A glutamate at the edge of a patch of leucine, valine and methionine was the most distinctive residue of this site, a negative charge on a largely oily helical face. It belonged to a VOC family protein from Alphaproteobacteria, the target of a 93-residue minibinder.

Target sequence: MSDFVSGISPLYVDHLAVTTAEFEPCLRDYLAMPGARISRGPGFNDQQMVRFAFVQLADGFRVEILGLPETGDSPIMAHVERGGGAYHLCYAVADIDASLERAQAAGARVVVPPKPDPAHDGRPVAFLIHPAHGLVELVAAWPTMAAPAAAPAKASPVPTAPAAPSSAEAQPELVAAFRTVLRKLSTEEVTEARFGDAPGWDSLAHLQLVMEVERRLGIRIPTREMGNLTSFAAFAAHVEKILA

Starting binder: MTRLEKLLENLREELEFFKKELKDEISSIEFYEEIHLVSVRVKKGESIEKIAKLFLWLFERVGVSPENVRILIEEGGFIAFIENDKLIEELKR

In silico complex, binder last:
């Protein structure tokens, strides 16, 4: 009798992988379950040549949805062509090299040796095949077992309704917005600032300026006008028009 | 046109503008309309958090308050999506 599963020494099942010919519809279908949510992706795993997404179900169980790339070969092609569906289990292990050694002693073959995997935040991943268990994935567990389910980047809330300043108050707030984004400018230099001339005023900084001006002044600048605001004077004129 | 369809149309327009403006900072933007999700790949050396904040602002510009948007930082980028089923159902009316 094979001791394959005991030899792996799994800490837990990390996920079930399924393959699909229709990635977005399949993902939508899983997400329609009550309490289901994305825990990683969607994205592309260029190590395995698959589209992927992880969906965590209400009970904490994770499903990895695997789709074919737009172009090129994929190891899941044959499985998808046969109808897709359940593909393999992934076990989280404390010591992937030790688990592989014991799994091989139990009759498994390593088909993909351990290497960092972008779909698993760079954690080592290996694949095995066993005559009684089929294709099996191993992933190195986090050292503290604190899996990054998702690191939500909760952007600071933009104040939803600051009182708009009076016209007399608008210019100091506009200067403050500029100095927040273009940190190298003095207050005197700000009023003469122009896109392409002022230090640090590139395309990224431009969008940050518009965002900061909107936040501080409680206004909305139409997207079509953003490209016209290429100087402090242009911002000031636009702000004066809005606040009039 | 439903309020959701109008929102998604506006979101597509804003995404095309951001794609052009941030061509030196972002390697790709994918929009998954069926699940209201934007996946962004950020070029090496760029601040993922700074760019993600701009995308949270982008959602606000199309009418989605920040508390209804989830941003998940990943290796080399992030995803941003509407996480409020009640809001989505109301917009479909």
């Amino acid at each position: 009798m094979s001791d394959f599963v005991s030899g792996i020494s799994p800490l837990y099942v990390d996920h079930l992988a399924v393959t699909t010919a229709e990635f977005e519809p399949c993902l939508r279908d899983y997400l329609a379950m009550p309490g289901a949510r994305i825990s990683r992706g969607p994205g592309f795993n260029d190590q395995q040549m698959v589209r992927f997404a992880f969906v965590q179900l209400a009970d904490g169980f994770r499903v990895e949805i695997l789709g074919l790339p737009e172009t090129g070969d994929s190891p899941i092609m044959a499985h998808v062509e046969r109808g897709g569906g359940a593909y393999h289990l992934c076990y989280a292990v404390a010591d992937i090299d030790a688990s592989l050694e014991r799994a091989q002693a139990a009759g498994a073959r390593v088909v993909v040796p351990p290497k960092p995997d972008p779909a698993h935040d760079g954690r080592p991943v290996a694949f095995l095949i066993h005559p009684a268990h089929g294709l099996v994935e191993l992933v190195a567990a986090w050292p503290t077992m604190a899996a990054p389910a998702a690191a939500p980047a909760k952007a600071s809330p933009v104040p939803t309704a600051p009182a708009a300043p009076s016209s007399a108050e608008a210019q100091p707030e506009l200067v403050a917005a500029f100095r927040t984004v273009l940190r190298k400018l003095s207050t005197e230099e700000v009023t003469e600032a122009r896109f392409g001339d002022a230090p640090g005023w590139d395309s990224l900084a431009h969008l940050q300026l518009v965002m900061e001006v909107e936040r501080r002044l409680g206004i909305r600048i139409p997207t079509r006008e953003m490209g016209n605001l290429t100087s402090f004077a242009a911002f000031a004129a636009h702000v004066e028009k809005i606040l009039a | 046109m439903t309020r959701l369809e109008k929102l998604l149309e506006n979101l597509r327009e804003e995404l095309e503008f951001f794609k052009k403006e941030l061509k030196d900072e972002i390697s790709s933007i994918e929009f998954y309309e069926e699940i209201h999700l934007v996946s962004v790949r950020v070029k090496k050396g760029e601040s993922i958090e700074k760019i993600a904040k701009l995308f949270l602002w982008l959602f606000e510009r199309v009418g989605v308050s920040p508390e209804n948007v989830r941003i998940l930082i990943e290796e080399g980028g992030f995803i941003a999506f509407i996480e409020n089923d009640k809001l989505i159902e109301e917009l479909k009316r």

That glutamate, target E214, lay beside L207, V210, M211 and M226, facing the binder's first and second helices. The binder's strands and loops met another region, comprising the target helix around R28 and the stretch from R37 to P42. All structures and outcomes described here were computed, and none was confirmed by experiment. Each trial made one change to the template, meaning the best design up to that point.

The first trial, E21Q, altered a glutamate in the binder's first helix that only grazed target S203 and L207. With E21Q in the sequence, predicted affinity was higher, and the variant became the template. Binder Q21 and F18 both settled against target L207, while binder E74 lost its contact with target R40. A neutral amide was probably easier than a carboxylate to place beside a leucine.

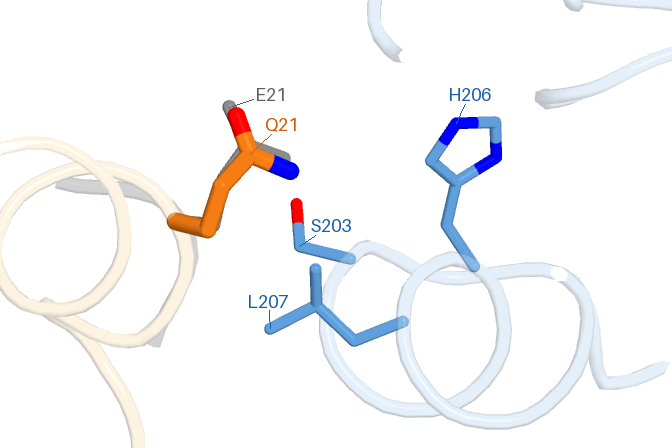
E21Q near target S203, H206 and L207, with the old side chain in gray, the new one in orange and target residues in blue. The close-ups each come from a single predicted structure, whose polar contacts are dashed; the description keeps to bonds found in a majority of the models.

R61L replaced an arginine in the second helix that formed a salt bridge with target E214, hydrogen-bonded to T223 and the backbone of I221, and lay against R220 and M226. The change was judged a large loss for predicted binding and was dropped. The binder could no longer be placed with confidence. Leucine offered neither charge nor side-chain hydrogen bonds, which suggested that the polar network had anchored this helix.

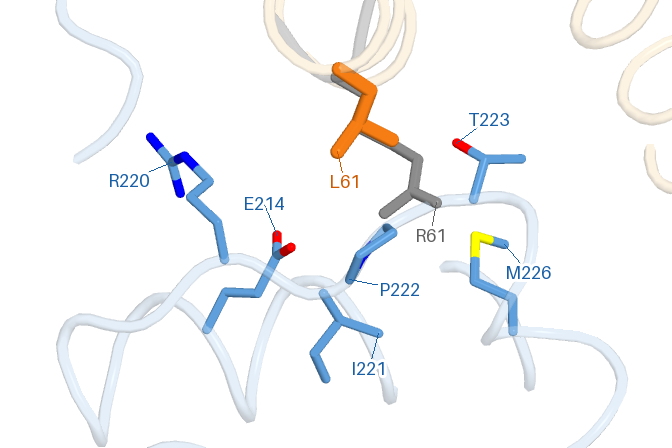
R61L among target E214, R220, I221, T223 and M226.

I79V shortened a residue in the fourth strand that rested on target G41. By the model's reckoning, this variant was a stronger binder than the template, and it took over that role. Valine kept the contact with G41, and binder L72 now reached target I38. Removing a little bulk may have let the binder's sheet sit more snugly against the target.

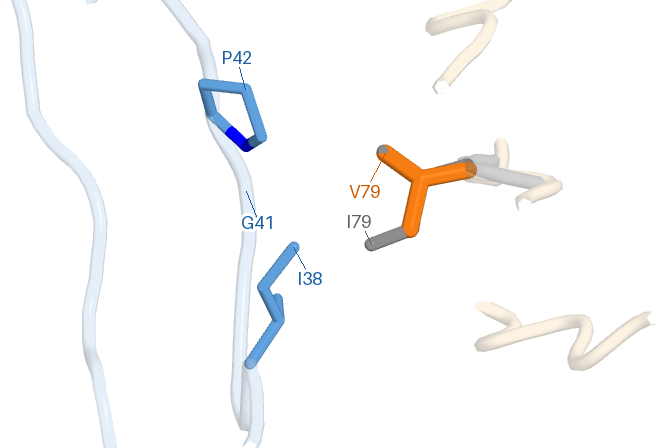
I79V beside target I38, G41 and P42.

E25K reversed the charge of a binder loop residue that touched target L204 and sat close to the likewise negative D202. It was predicted to be about neutral for binding and was not kept. Lysine retained the L204 contact and formed a salt bridge with D202, while binder D24 gained a hydrogen bond to target S203. The new ion pair may have repaid little more than the cost of shedding water and restraining a flexible side chain.

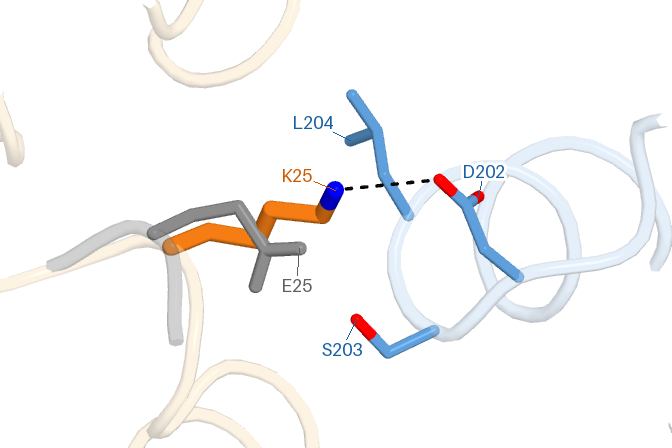
E25K next to target D202, S203 and L204.

R70D reversed a charge in the third strand, where arginine lay near the positive target R37 and hydrogen-bonded to the backbone of target I38. In the prediction, the binder carrying R70D fell far short of the template, which stayed in place. No reliable arrangement of the complex emerged. Although aspartate looked complementary to R37, arginine's reach and ability to donate hydrogen bonds apparently mattered more.

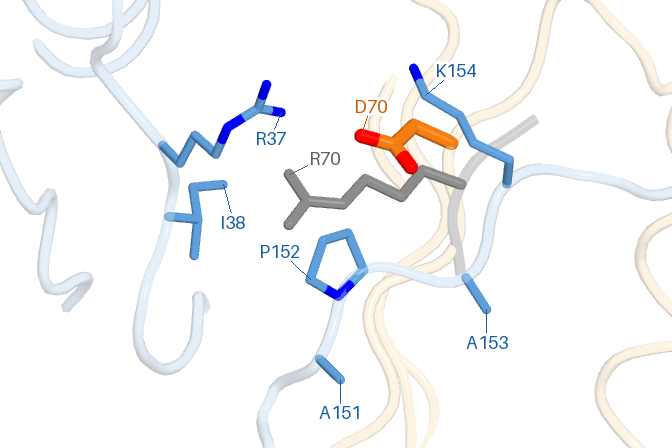
R70D with target R37, I38 and the segment from A151 to K154.

W57Y exchanged aromatic rings in the second helix, where tryptophan covered target L207, V210 and M211 and hydrogen-bonded to E214. When it was applied, the modelled hold on the target weakened greatly, and the change was discarded. Tyrosine kept only the M211 contact, and binder L54 lost its own contact with that methionine. The smaller ring seemed unable to span the oily patch and reach the glutamate as the indole had.

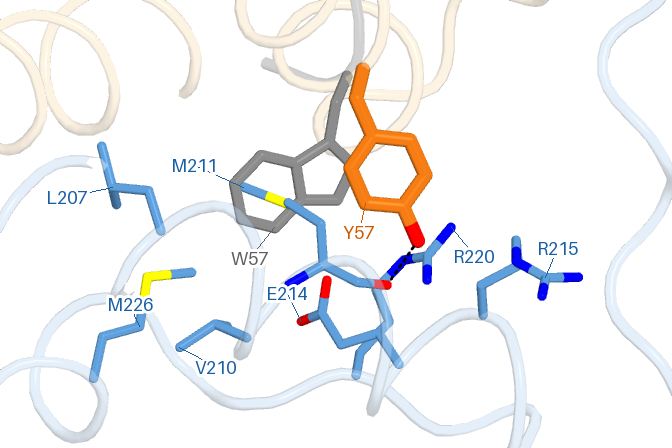
W57Y facing target L207, V210, M211 and E214.

R61E returned to the arginine that linked target E214, I221 and T223 while lying close to the positive R220. With glutamate there, computed affinity was far lower, so arginine remained. The model found no dependable binding position. Any attraction to target R220 was presumably outweighed by repulsion from E214 and by the loss of arginine's hydrogen-bond donors.

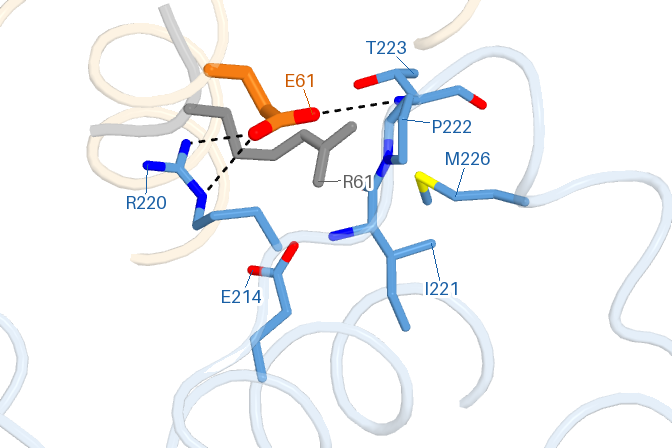
R61E among target E214, R220, I221, T223 and M226.

W57R put a positive side chain in place of the tryptophan lying across target L207, V210, M211 and E214. The prediction counted this as a heavy loss for binding, and the template stood. The complex was too uncertain for new contacts to be read. Arginine could in principle have paired with E214, but like tyrosine it lacked the broad fused ring that this patch appeared to need.

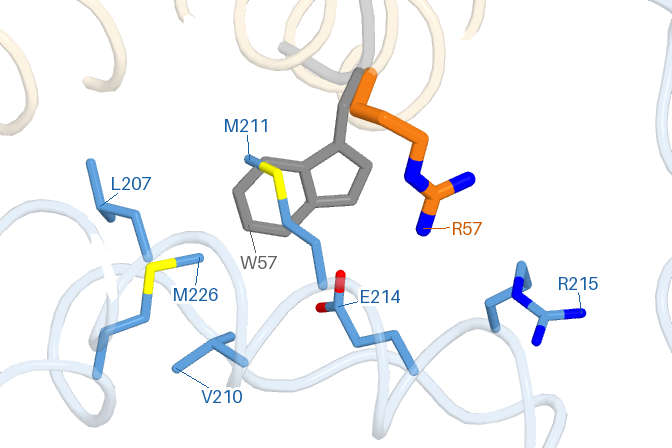
W57R facing target L207, V210, M211 and E214.

F17K introduced a charge into the first helix, where phenylalanine leaned on target T223 and M226. The model rated the variant a far weaker binder than the template, and it was set aside. It yielded no trustworthy placement on the target. A lysine was probably a poor substitute for a nonpolar ring against methionine, since burying its charge would be costly.

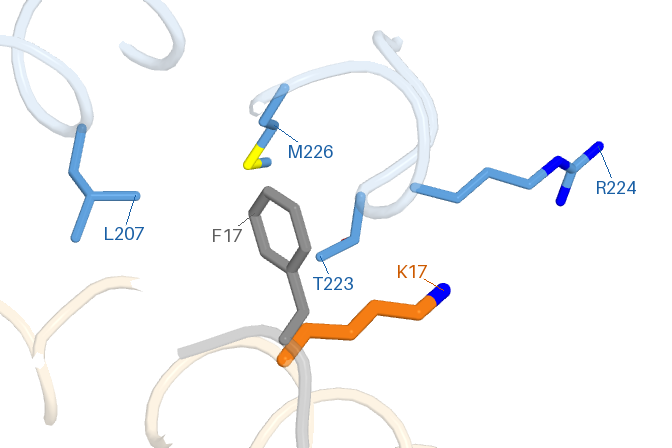
F17K near target L207, T223, R224 and M226.

F81Y added a hydroxyl to a ring in the fourth strand that only brushed target I38. Relative to the template, the change was predicted to benefit binding, and it was carried forward. Tyrosine made fuller contact with I38, and binder E34 now met target E24 with a hydrogen bond from its own backbone, despite their like charges. The gain may have come from a small reseating of the sheet, as no hydrogen bond from the new hydroxyl to the target appeared.

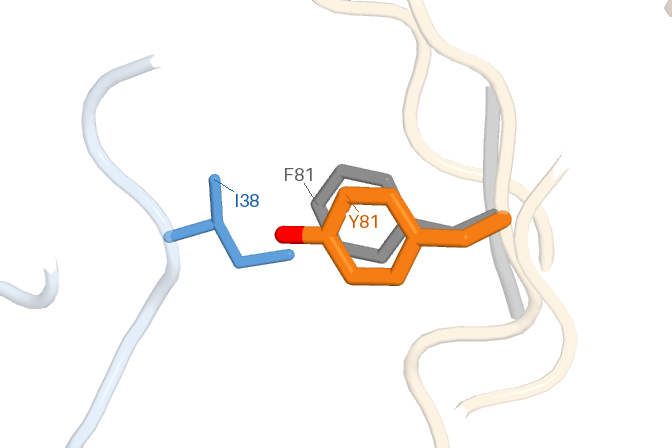
F81Y beside target I38.

E14R replaced a glutamate in the first helix that touched target T223 and hydrogen-bonded to it. The binder carrying E14R trailed the template by a wide margin in computed binding and was not adopted. Arginine left T223, formed a salt bridge with target E214 and approached the positive target R220. It probably crowded more positive charge into a place already served by binder R61, while giving up a useful hydrogen bond.

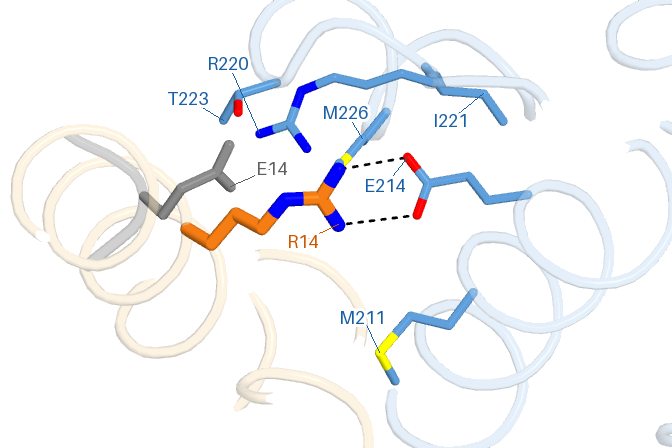
E14R with target M211, E214, R220 and T223.

L72D placed an acid in the third strand, where leucine lay against target I38 and S39. With this change, the predicted association weakened, and leucine was retained. Aspartate touched target R37 and hydrogen-bonded to the backbone of I38, but the backbones of binder E33 and E34 lost their bonds to target E24. The new polar contacts seemed not to make up for leucine's fit and the disturbed loop.

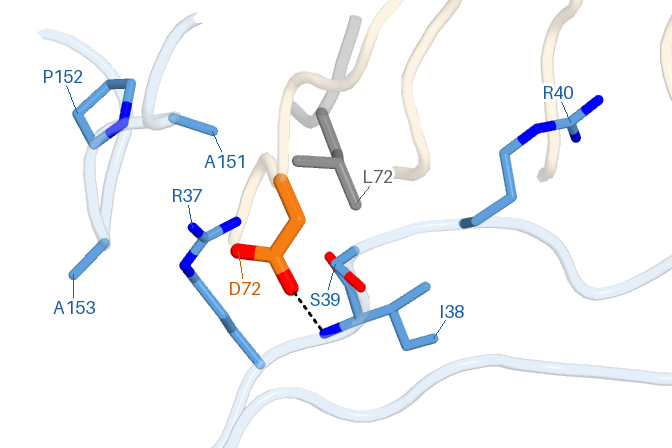
L72D alongside target R37, I38, S39 and R40.

E74Q neutralized a residue in the third strand that rested against target R40 and hydrogen-bonded to the backbone of G41. Once E74Q was in the sequence, expected affinity was essentially unchanged, and the template kept its glutamate. Glutamine reproduced the same contacts. Shape and hydrogen bonding thus appeared to count for more than charge here, even beside an arginine.

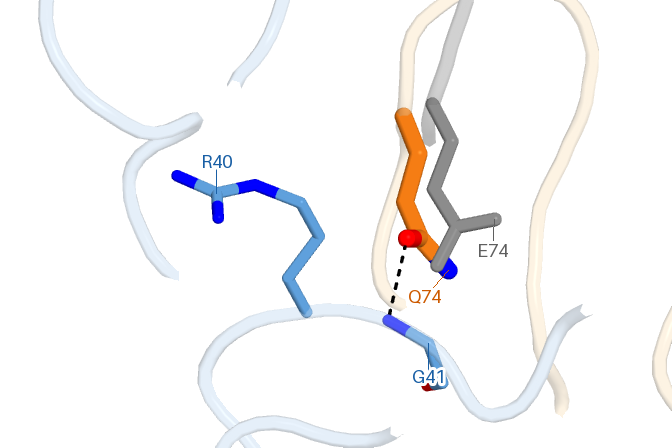
E74Q next to target R40 and G41.

K50H altered a lysine in the second helix that lay along target Q208. It registered as a loss for modelled binding and was left behind. Histidine scarcely reached Q208, although binder F17 picked up a contact with target L207. The shorter, stiffer side chain probably could not cross the gap that lysine had spanned.

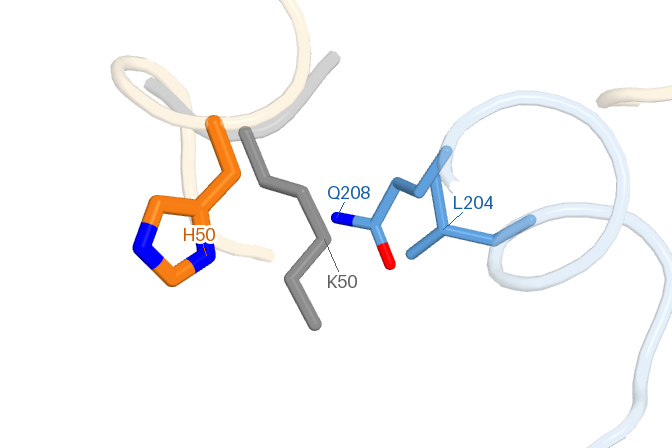
K50H near target L204 and Q208.

L37F enlarged a residue in the binder's second strand that sat against target P42. By the model's estimate, the variant bound more weakly than the template, which was retained. Phenylalanine reached target L31 and I38 as well as P42, but binder I35 lost target L31, and binder E34 no longer lay against target R28. The ring seemed to have won its contacts at its neighbors' expense.

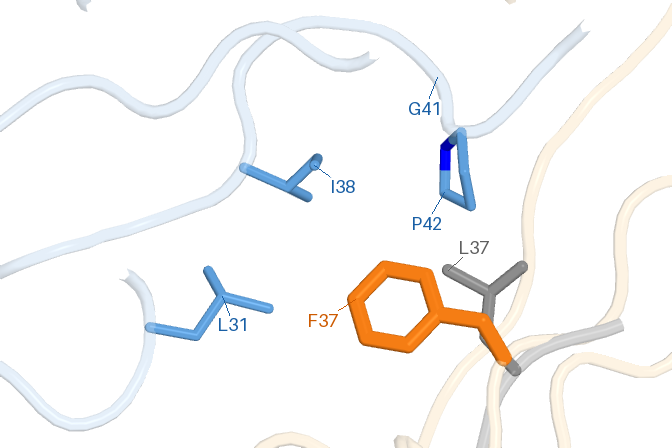
L37F facing target L31, I38, G41 and P42.

R61Y set an aromatic ring where arginine had paired with target E214 and bonded to I221 and T223. The change was predicted to be severely detrimental to binding and was rejected. Tyrosine touched target M211 and hydrogen-bonded to E214, but the binder shifted on the target. Taken with leucine and glutamate, this suggested that the position needed arginine's combination of length, positive charge and hydrogen-bond donors.

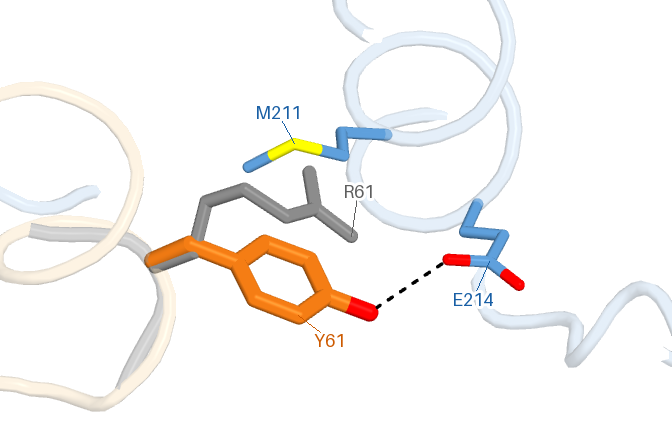
R61Y with target M211 and E214, the old binder laid onto the new pose.

L72F offered a larger hydrophobic group in place of the leucine touching target I38 and S39. In the calculation, the binder carrying it performed far below the template, and leucine again stayed. Phenylalanine kept I38 but lost S39, and the backbone bonds from binder E33 and E34 to target E24 disappeared, as they had with aspartate. Leucine's particular shape may therefore have helped to seat that loop, in a way that hydrophobicity alone could not.

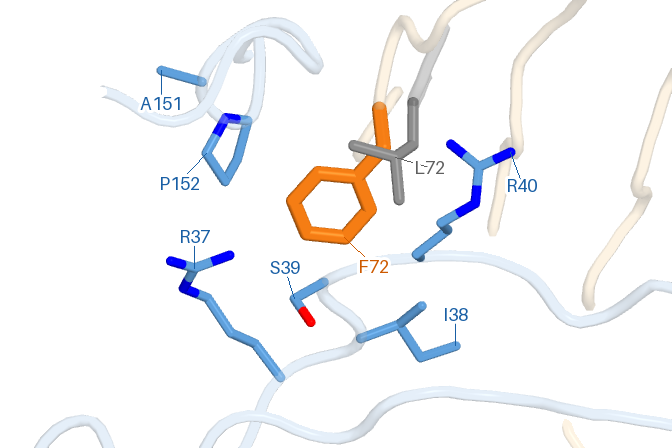
L72F alongside target R37, I38, S39 and R40.

E25H revisited the loop glutamate that lay on target L204, close to the negative D202. When it was applied, modelled binding strengthened, and the variant became the template. Histidine kept the L204 contact without the charge conflict, the backbone of binder Q21 bonded to target S203, and binder R61 lost contact with target M226. Relief of repulsion was an incomplete explanation, since lysine had also provided it. A compact, largely neutral ring may simply have suited the leucine better.

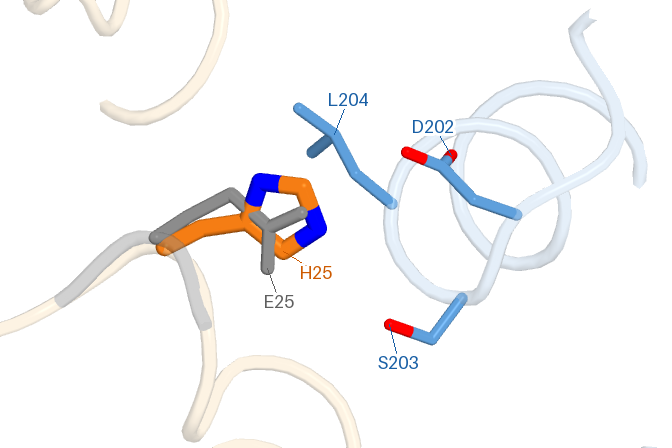
E25H next to target D202, S203 and L204.

The best design overall was E21Q+E25H+I79V+F81Y, which was predicted to bind far better than the starting binder and had a confidently modelled interface.

Final binder: MTRLEKLLENLREELEFFKKQLKDHISSIEFYEEIHLVSVRVKKGESIEKIAKLFLWLFERVGVSPENVRILIEEGGFVAYIENDKLIEELKR

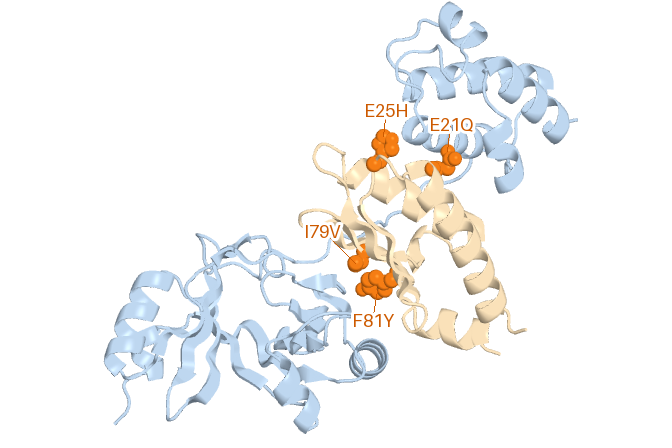
The whole final complex, with the target in pale blue, the binder in pale orange and the side chains that differ from the start as orange spheres.

On the target's helical face, the predictions favored a binder built around W57 and R61: a tryptophan to cover target L207, V210 and M211 while bonding to E214, and an arginine to tie E214 to I221 and T223. Every replacement tried at either position was far worse. Binder F17 and E14 supported them, with a nonpolar ring against target M226 and a hydrogen-bond acceptor for T223, and neither tolerated the positive residue tried in its place. Nearby, the predictions preferred glutamine at binder position 21 and histidine at 25 over acids beside target L207 and L204, and the long lysine at 50 over histidine for reaching Q208.

Along the target stretch from R37 to P42, the predictions favored closely matched sizes: leucines at binder positions 37 and 72, valine at 79 and tyrosine at 81. They also favored arginine at 70 for its bond to the target backbone, whereas position 74 accepted either glutamate or glutamine. The changes to avoid were phenylalanine in place of those leucines, charges in place of fitted hydrophobic side chains, and charge reversals that promised a salt bridge at the price of an existing hydrogen bond.